# Side-chain swaps in a minibinder against PurS

The target is the archaeal phosphoribosylformylglycinamidine synthase subunit PurS.

Target sequence: MKAYTVEIVIENKPAARDPEGETIHRDLILKGGYVNVKAVRTGKYLRMTIEASSPWEAERLAFEMCNSLRIYNPVAHVYRIKVLE

Starting binder sequence: SVIKRTLKKGNVTITLKFGRAPKTGQVWVSITINYKGREYWKMAKLENGLSALDEAEENAAVVIKDPEDRKALKKLVKEARKLIEEQIALEAQ

Computed backbone of the complex, before any changes:
């Protein structure tokens, strides 16, 4: 058993609006003159320490835990899990 | 103990990983579609792998607008589907 650092990013689904990202883009970045920025999407970042037998098992446990505990809303969100070695 | 398959065409990469949960022996698949550094990830029990692949493709397709890149996505998804089907068949033996 080893302790793995697992990073999780949760975002709205790509087709869904991201009102916070839209506000940052329109009302801050574009009004500030940074017109080359074409889009902004926001997300939540979680960093967990998970004891597991392998990086694969750490990834699987993170998925299962997040899904079963509704740490994100699977109807509205997408997420990515990365195990740091 | 993790089987990894990487499929690449143009700006699109699909990575499949197959591995077992040690306590149950259940085979899981993770699917990563990378497009110009953006990643669309899904994980599922192997029996739901084709559905997970379709979901990952759907998410990626929202942002892939270039016609050649969309063709690459479709081609790689077709190949990934075959690999998942092969693993499902192997587990049914």
């Amino acid at each position: 058993m080893k302790a793995y650092t697992v990073e999780i990013v949760i975002e709205n689904k790509p087709a869904a609006r991201d009102p916070e990202g839209e506000t940052i883009h329109r009302d801050l970045i574009l009004k500030g003159g940074y017109v080359n920025v074409k889009a902004v999407r926001t997300g939540k970042y979680l960093r967990m320490t998970i004891e597991a037998s392998s990086p694969w098992e750490a990834e699987r446990l993170a998925f299962e835990m997040c899904n079963s505990l509704r740490i994100y809303n699977p109807v509205a969100h997408v997420y990515r899990i990365k195990v740091l070695e | 103990s993790v089987i990894k398959r990487t499929l690449k065409k143009g700006n699109v990469t699909i990575t499949l990983k197959f591995g077992r949960a040690p306590k149950t022996g259940q085979v899981w698949v993770s699917i990563t579609i990378n497009y110009k550094g953006r990643e669309y990830w899904k994980m599922a029990k192997l029996e739901n792998g084709l559905s997970a692949l379709d979901e990952a493709e759907e998410n990626a397709a929202v942002v892939i607008k270039d016609p050649e890149d969309r063709k690459a996505l479709k081609k790689l998804v077709k190949e990934a589907r075959k690999l998942i089907e092969e693993q499902i068949a192997l587990e049914a033996q």

All structures and binding effects described here come from computation rather than measurement.

## Design 1: arginine in place of Pro22

The binder's Pro22 sits in a loop, against target Glu57. Would you expect arginine here to strengthen, weaken or preserve binding?

Result: Preserves it, by this estimate. The starting design remains the running best.

Arg22 forms a backbone hydrogen bond with target Glu57, and binder Trp28 gains contact with target Glu64. These new contacts bring no clear advantage.

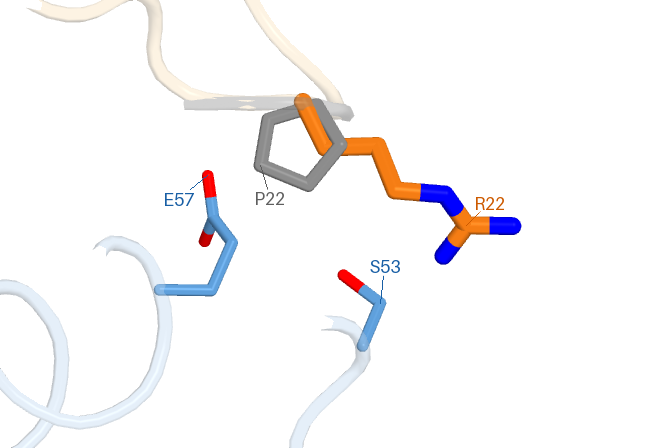
Arginine in place of Pro22 near target Ser53 and Glu57, with the old side chain gray, the new one orange and target residues blue. These views use one predicted model apiece and draw its polar contacts as dashes; a bond that most other predictions lack is treated as absent in the text.

## Design 2: glutamate in place of Lys17

Lys17, on the binder's second strand, rests against target Trp56 and forms a salt bridge with target Glu59. Does glutamate here favour binding or disfavour it?

Result: Strongly disfavours it, in the prediction. The swap is dropped.

No reliable bound arrangement emerges. Reversing the charge probably replaces attraction to target Glu59 with repulsion.

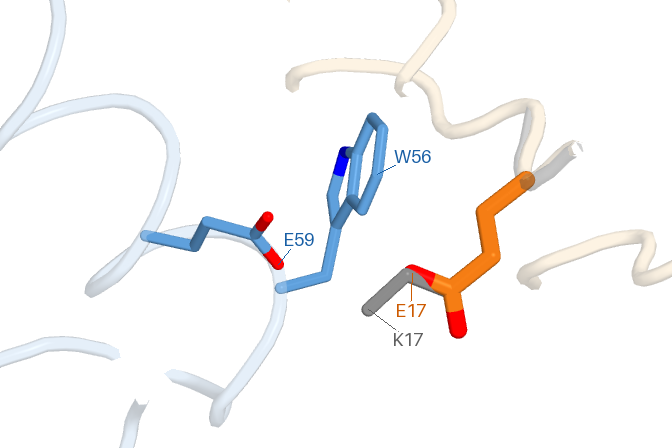
Glutamate in place of Lys17, overlaid on the earlier design's pose, with target Trp56 and Glu59.

## Design 3: asparagine in place of Lys17, leucine in place of Phe18

Binder Lys17 contacts target Trp56 and Glu59, while its neighbour Phe18 only grazes that tryptophan. After both swaps, how well does this binder bind?

Result: Less well than before, by prediction. Neither swap is kept.

The binder cannot be placed with confidence. Losing the salt bridge or disturbing the strand around Phe18 could contribute, but this pair cannot separate the two.

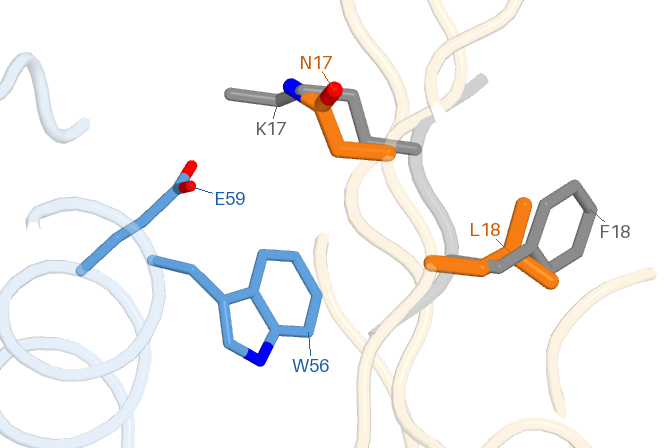
Asparagine in place of Lys17 and leucine in place of Phe18, with target Trp56 and Glu59.

## Design 4: asparagine in place of both Lys17 and Arg20

On the binder's second strand, Lys17 pairs with target Glu59, and Arg20 makes a backbone hydrogen bond with target Trp56. Would you estimate that two asparagines strengthen, weaken or preserve binding?

Result: They preserve it, as computed. The running best is unchanged.

Asn17 still touches target Trp56 but loses the salt bridge, and Asn20 keeps the backbone bond. The bridge therefore seems dispensable here, which casts some suspicion on the leucine in design 3.

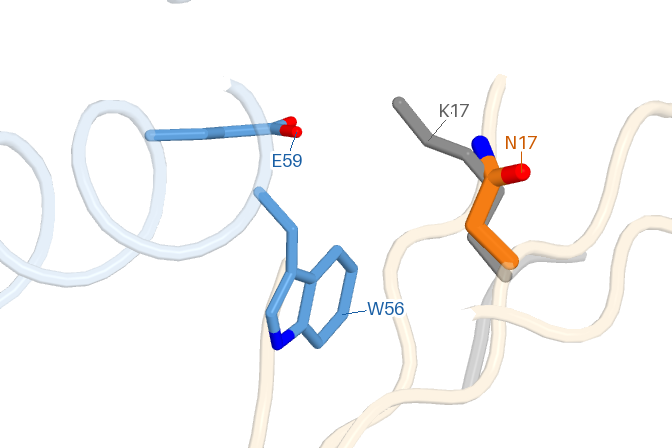
Asparagine in place of Lys17, with target Trp56 and Glu59.

## Design 5: lysine in place of Arg20, tyrosine in place of Ala21

Binder Arg20 has its backbone bond with target Trp56, and next along the strand, Ala21 lies against target Arg60. Do these swaps favour binding or disfavour it?

Result: They are predicted to disfavour it, and both are set aside.

The modelled complex is too uncertain to read contacts from. Lysine keeps arginine's charge, so the likelier problem is a bulky tyrosine where only a methyl group sat.

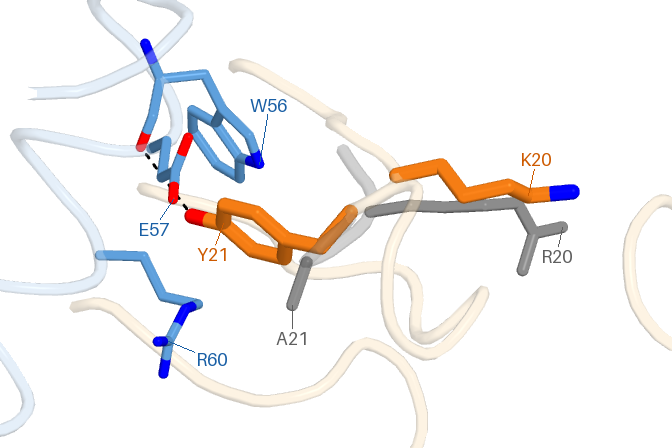
Lysine in place of Arg20 and tyrosine in place of Ala21, with target Trp56, Glu57 and Arg60.

## Design 6: arginine in place of Lys17, glutamine in place of Arg20

Both original binder residues meet target Trp56, and Lys17 also pairs with target Glu59. After these swaps, how well does the binder bind?

Result: Probably about as well as before, the prediction suggests. The running best stands.

Arg17 keeps the salt bridge but no longer rests on target Trp56, which Gln20 only brushes. Binder Ser30 now meets that tryptophan, and binder Trp28 reaches target Glu64. The gains and losses may cancel.

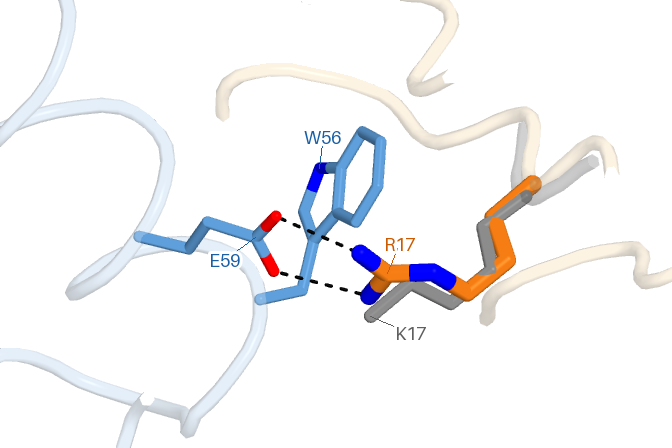
Arginine in place of Lys17, with target Trp56 and Glu59.

## Design 7: tryptophan in place of Arg20, tyrosine in place of Met43

Binder Arg20 hydrogen-bonds with target Trp56. Met43, on the binder's fourth strand, nestles among the target's helical residues Trp56, Glu59, Arg60 and Phe63. Do two aromatic replacements strengthen, weaken or preserve binding?

Result: They weaken it greatly, by this estimate, and are dropped.

No dependable placement is found. A rigid ring may fit poorly where flexible methionine sat, although the tryptophan could share the blame.

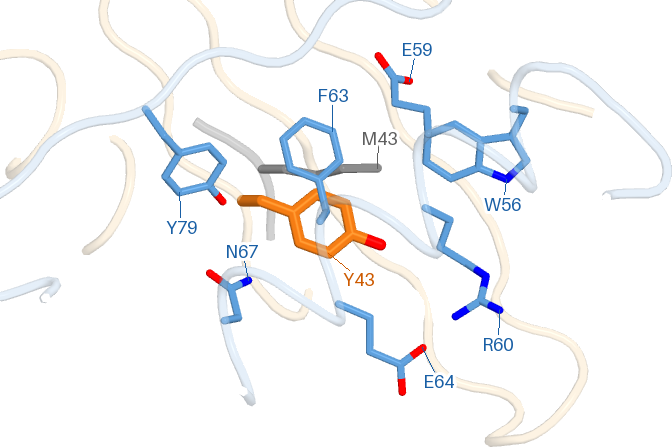
Tyrosine in place of Met43, with target residues including Trp56, Glu59, Arg60 and Phe63.

## Design 8: leucine in place of Val2, lysine in place of Arg20

Val2, in a binder loop, touches target Trp56, the same residue that shares a backbone bond with binder Arg20. Do these conservative swaps favour binding or disfavour it?

Result: Neither, it seems from the prediction. They are not carried forward.

Leu2 keeps the hydrophobic contact, Lys20 only skims target Trp56, and binder Trp28 gains contact with target Glu64. Tolerance of lysine here points further towards tyrosine as the trouble in design 5.

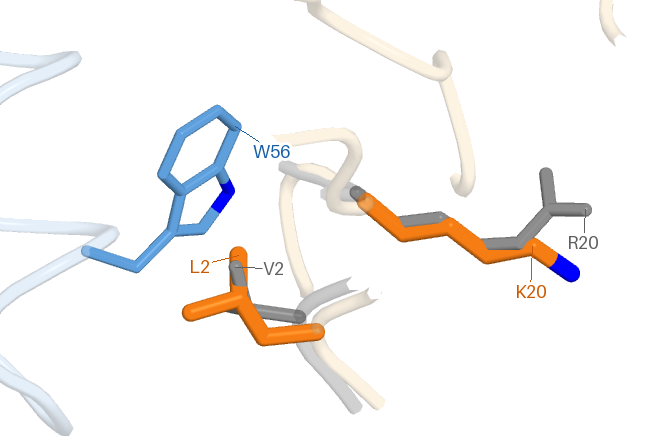
Leucine in place of Val2 and lysine in place of Arg20, with target Trp56.

## Design 9: tyrosine in place of Trp41

Trp41, on the binder's fourth strand, hydrogen-bonds to target Glu59 and lies against it and target Phe63, Tyr79, Arg80 and Ile81. With tyrosine here, how well does the binder bind?

Result: Far better than before, by prediction. This becomes the running best.

Tyr41 keeps the hydrogen bond and every contact except Phe63. Elsewhere, binder Gly19 gains a backbone hydrogen bond with target Trp56, binder Ser30 meets the same residue, and binder Asn59 reaches target Val78. The smaller ring may let the two surfaces settle closer while still offering glutamate a hydrogen-bond donor.

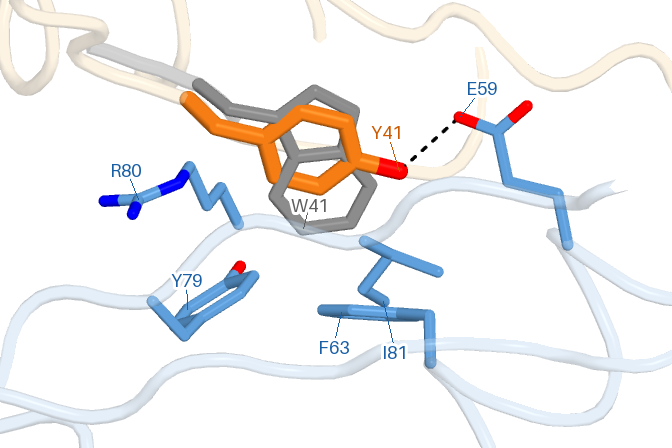
Tyrosine in place of Trp41, with target Glu59, Phe63, Tyr79, Arg80 and Ile81.

## Design 10: aspartate in place of Met43, valine in place of Asn59

Binder Met43 contacts target Trp56, Glu59, Arg60 and Phe63. Asn59, in the binder's first helix, touches target Pro14 and Val78. What is your estimate: is binding strengthened, weakened or preserved?

Result: Greatly weakened, as computed. Neither swap is kept.

The binder's position becomes uncertain. A short, charged aspartate probably suits the aromatic surroundings and nearby target Glu59 poorly, though this design alone cannot clear the valine.

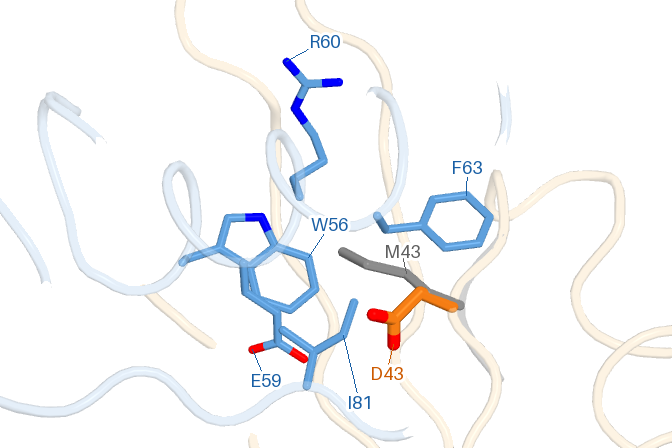
Aspartate in place of Met43, overlaid on the earlier design's pose, with target Trp56, Glu59, Arg60, Phe63 and Ile81.

## Design 11: glutamate in place of Ser30, alanine in place of Glu39

Ser30, on the binder's third strand, sits against target Trp56. Glu39, on its fourth, has only marginal contact with target Arg80. Do these swaps favour binding or disfavour it?

Result: They strongly disfavour it, in the prediction, and are discarded.

There is no trustworthy complex to inspect. Glu30 may crowd target Trp56 and repel target Glu59, but removing binder Glu39 could also matter.

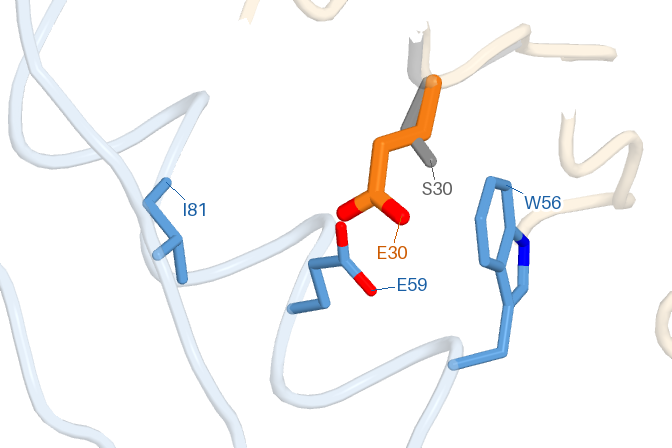
Glutamate in place of Ser30, overlaid on the earlier design's pose, with target Trp56, Glu59 and Ile81.

## Design 12: valine in place of Asn59

Binder Asn59, which touches target Pro14 and Val78, now changes alone. After this swap, how well does the binder bind?

Result: About as well as before, by prediction. Design 9 remains the running best.

Val59 keeps both contacts, and binder Val63 also reaches target Pro14. Since valine alone is tolerated, aspartate at binder position 43 is the likely cause of the loss in design 10.

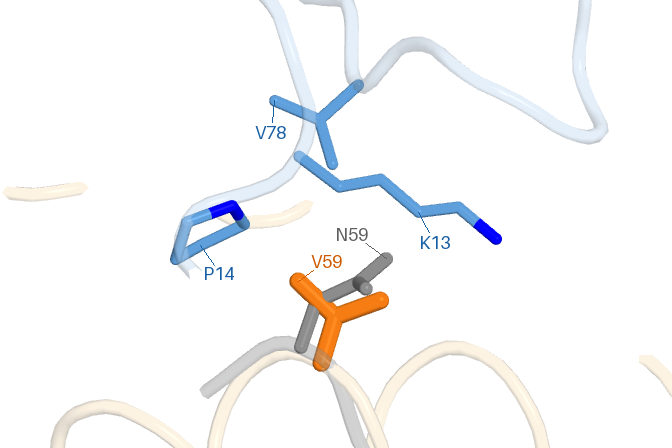
Valine in place of Asn59, with target Lys13, Pro14 and Val78.

## Design 13: glutamate in place of Met43

Binder Met43 lies among target Trp56, Glu59, Arg60 and Phe63. Would glutamate, similar in length but charged, strengthen, weaken or preserve binding?

Result: Weakens it greatly, by this estimate. The swap is dropped.

No convincing bound structure emerges. Glutamate's extra reach over aspartate brings no rescue, which suggests a high cost for burying negative charge beside aromatic rings and target Glu59, even with target Arg60 nearby.

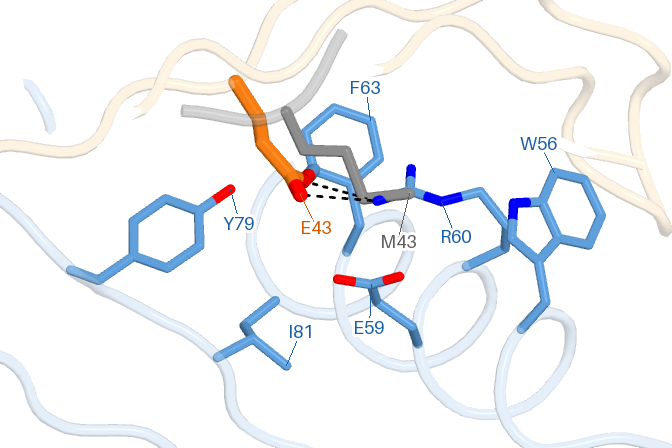
Glutamate in place of Met43, with target residues including Trp56, Glu59, Arg60 and Phe63.

## Design 14: alanine in place of Pro22, tyrosine in place of Trp28

Binder Pro22 touches target Glu57. Trp28, on the binder's third strand, lies across target Trp56, Arg60 and Phe63. Do these swaps favour binding or disfavour it?

Result: They are predicted to favour it. Both join Tyr41 in the running best.

Tyr28 keeps those contacts and adds a hydrogen bond to target Glu64, plausibly through its hydroxyl. Ala22 still touches target Glu57 and adds a backbone hydrogen bond with it. The backbone bond with target Trp56 shifts from binder Gly19 to Arg20, and binder Asn59 loses contact with target Val78. The added bonds may explain the gain, but neither swap can be credited alone.

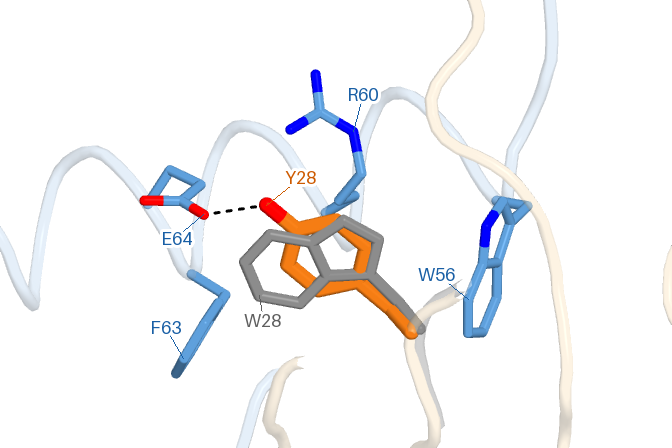
Tyrosine in place of Trp28, with target Trp56, Arg60, Phe63 and Glu64.

## Design 15: methionine in place of Arg20

Binder Arg20 meets target Trp56 through a backbone hydrogen bond. With methionine here, how well does the binder bind?

Result: Probably about as well as before, the prediction suggests. Arginine stays.

Met20 keeps the bond, as asparagine does in design 4, consistent with a contact that needs no particular side chain.

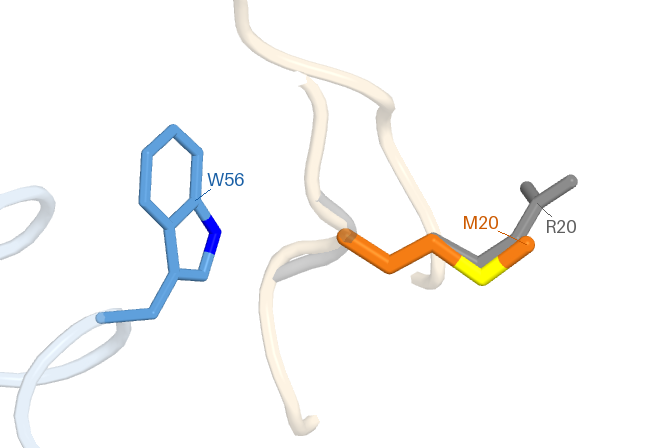
Methionine in place of Arg20, with target Trp56.

## Design 16: valine in place of Arg38, phenylalanine in place of Tyr40

On the binder's fourth strand, Arg38 has no consistent contact with the target, and Tyr40 only grazes target Pro14. Would you expect these swaps to strengthen, weaken or preserve binding?

Result: They strengthen it, by this estimate. Both enter the running best.

Phe40 now rests against target Pro14, while Val38 still makes no lasting contact. Losing the hydroxyl may help the ring settle on proline, and valine generally suits strands. Either swap, or both, could be responsible.

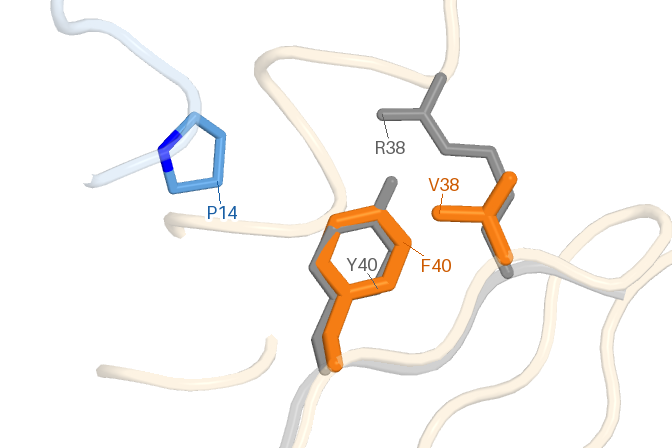
Valine in place of Arg38 and phenylalanine in place of Tyr40, with target Pro14.

## Design 17: leucine in place of Lys17, glutamate in place of Met43

Binder Lys17 and Met43 both contact target Trp56 and Glu59, and Met43 also meets target Arg60 and Phe63. Do these swaps favour binding or disfavour it?

Result: They strongly disfavour it, as computed. Neither is kept.

The binder cannot be reliably positioned. Glu43 alone causes a large predicted loss in design 13 and could account for this one, leaving leucine's effect unknown.

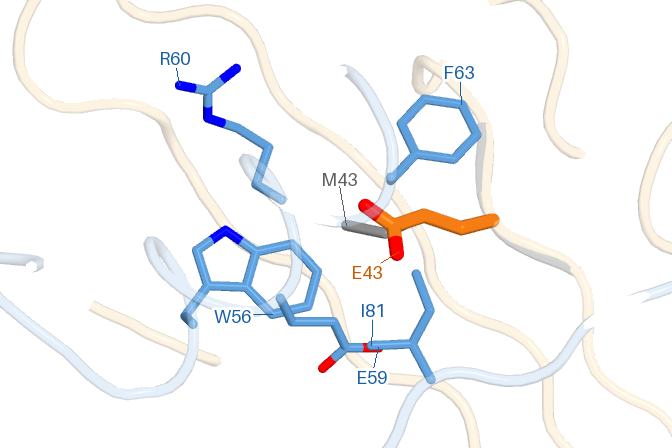
Glutamate in place of Met43, overlaid on the earlier design's pose, with target Trp56, Glu59, Arg60, Phe63 and Ile81.

## The overall best design

Design 16 ranks highest, with a confidently modelled interface and far better predicted binding than the start. It carries alanine in place of Pro22, tyrosine in place of both Trp28 and Trp41, valine in place of Arg38, and phenylalanine in place of Tyr40.

Final binder sequence: SVIKRTLKKGNVTITLKFGRAAKTGQVYVSITINYKGVEFYKMAKLENGLSALDEAEENAAVVIKDPEDRKALKKLVKEARKLIEEQIALEAQ

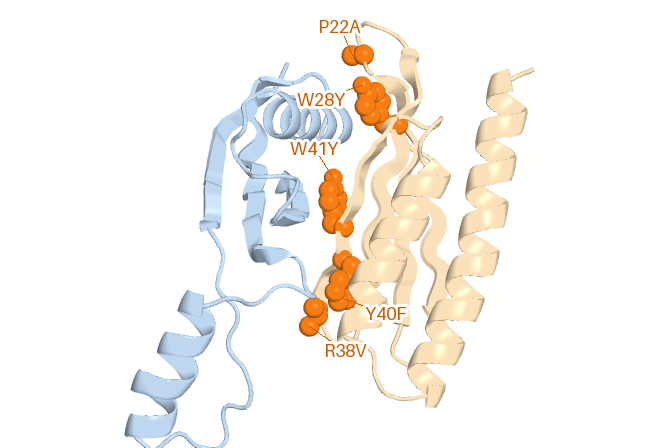
The whole final complex, with the target pale blue, the binder pale orange and side chains that differ from the start as orange spheres.

## What this target wants from a binder

The predictions favour a binder sheet covering the target helix from Trp56 to Glu64, with binder positions 28, 41 and 43 at its centre. They favour flexible, nonpolar methionine at 43 and tyrosine at 41, which hydrogen-bonds to target Glu59 and lies along target Tyr79 to Ile81. Tyrosine at 28, reaching target Glu64, is favoured together with alanine at 22. Phenylalanine at 40, against target Pro14, is favoured together with valine at 38.

Other binder positions look more forgiving: 2 accepts leucine, 59 accepts valine, and 20 takes several side chains. Lysine or arginine at 17 pairs with target Glu59, although neutral asparagine can also be tolerated.

The predictions argue against acidic residues at binder positions 17 and 43, both close to target Glu59. With less certainty, because the evidence comes from paired swaps, they also discourage glutamate at 30, leucine at 18 and bulky tyrosine at 21 or 43.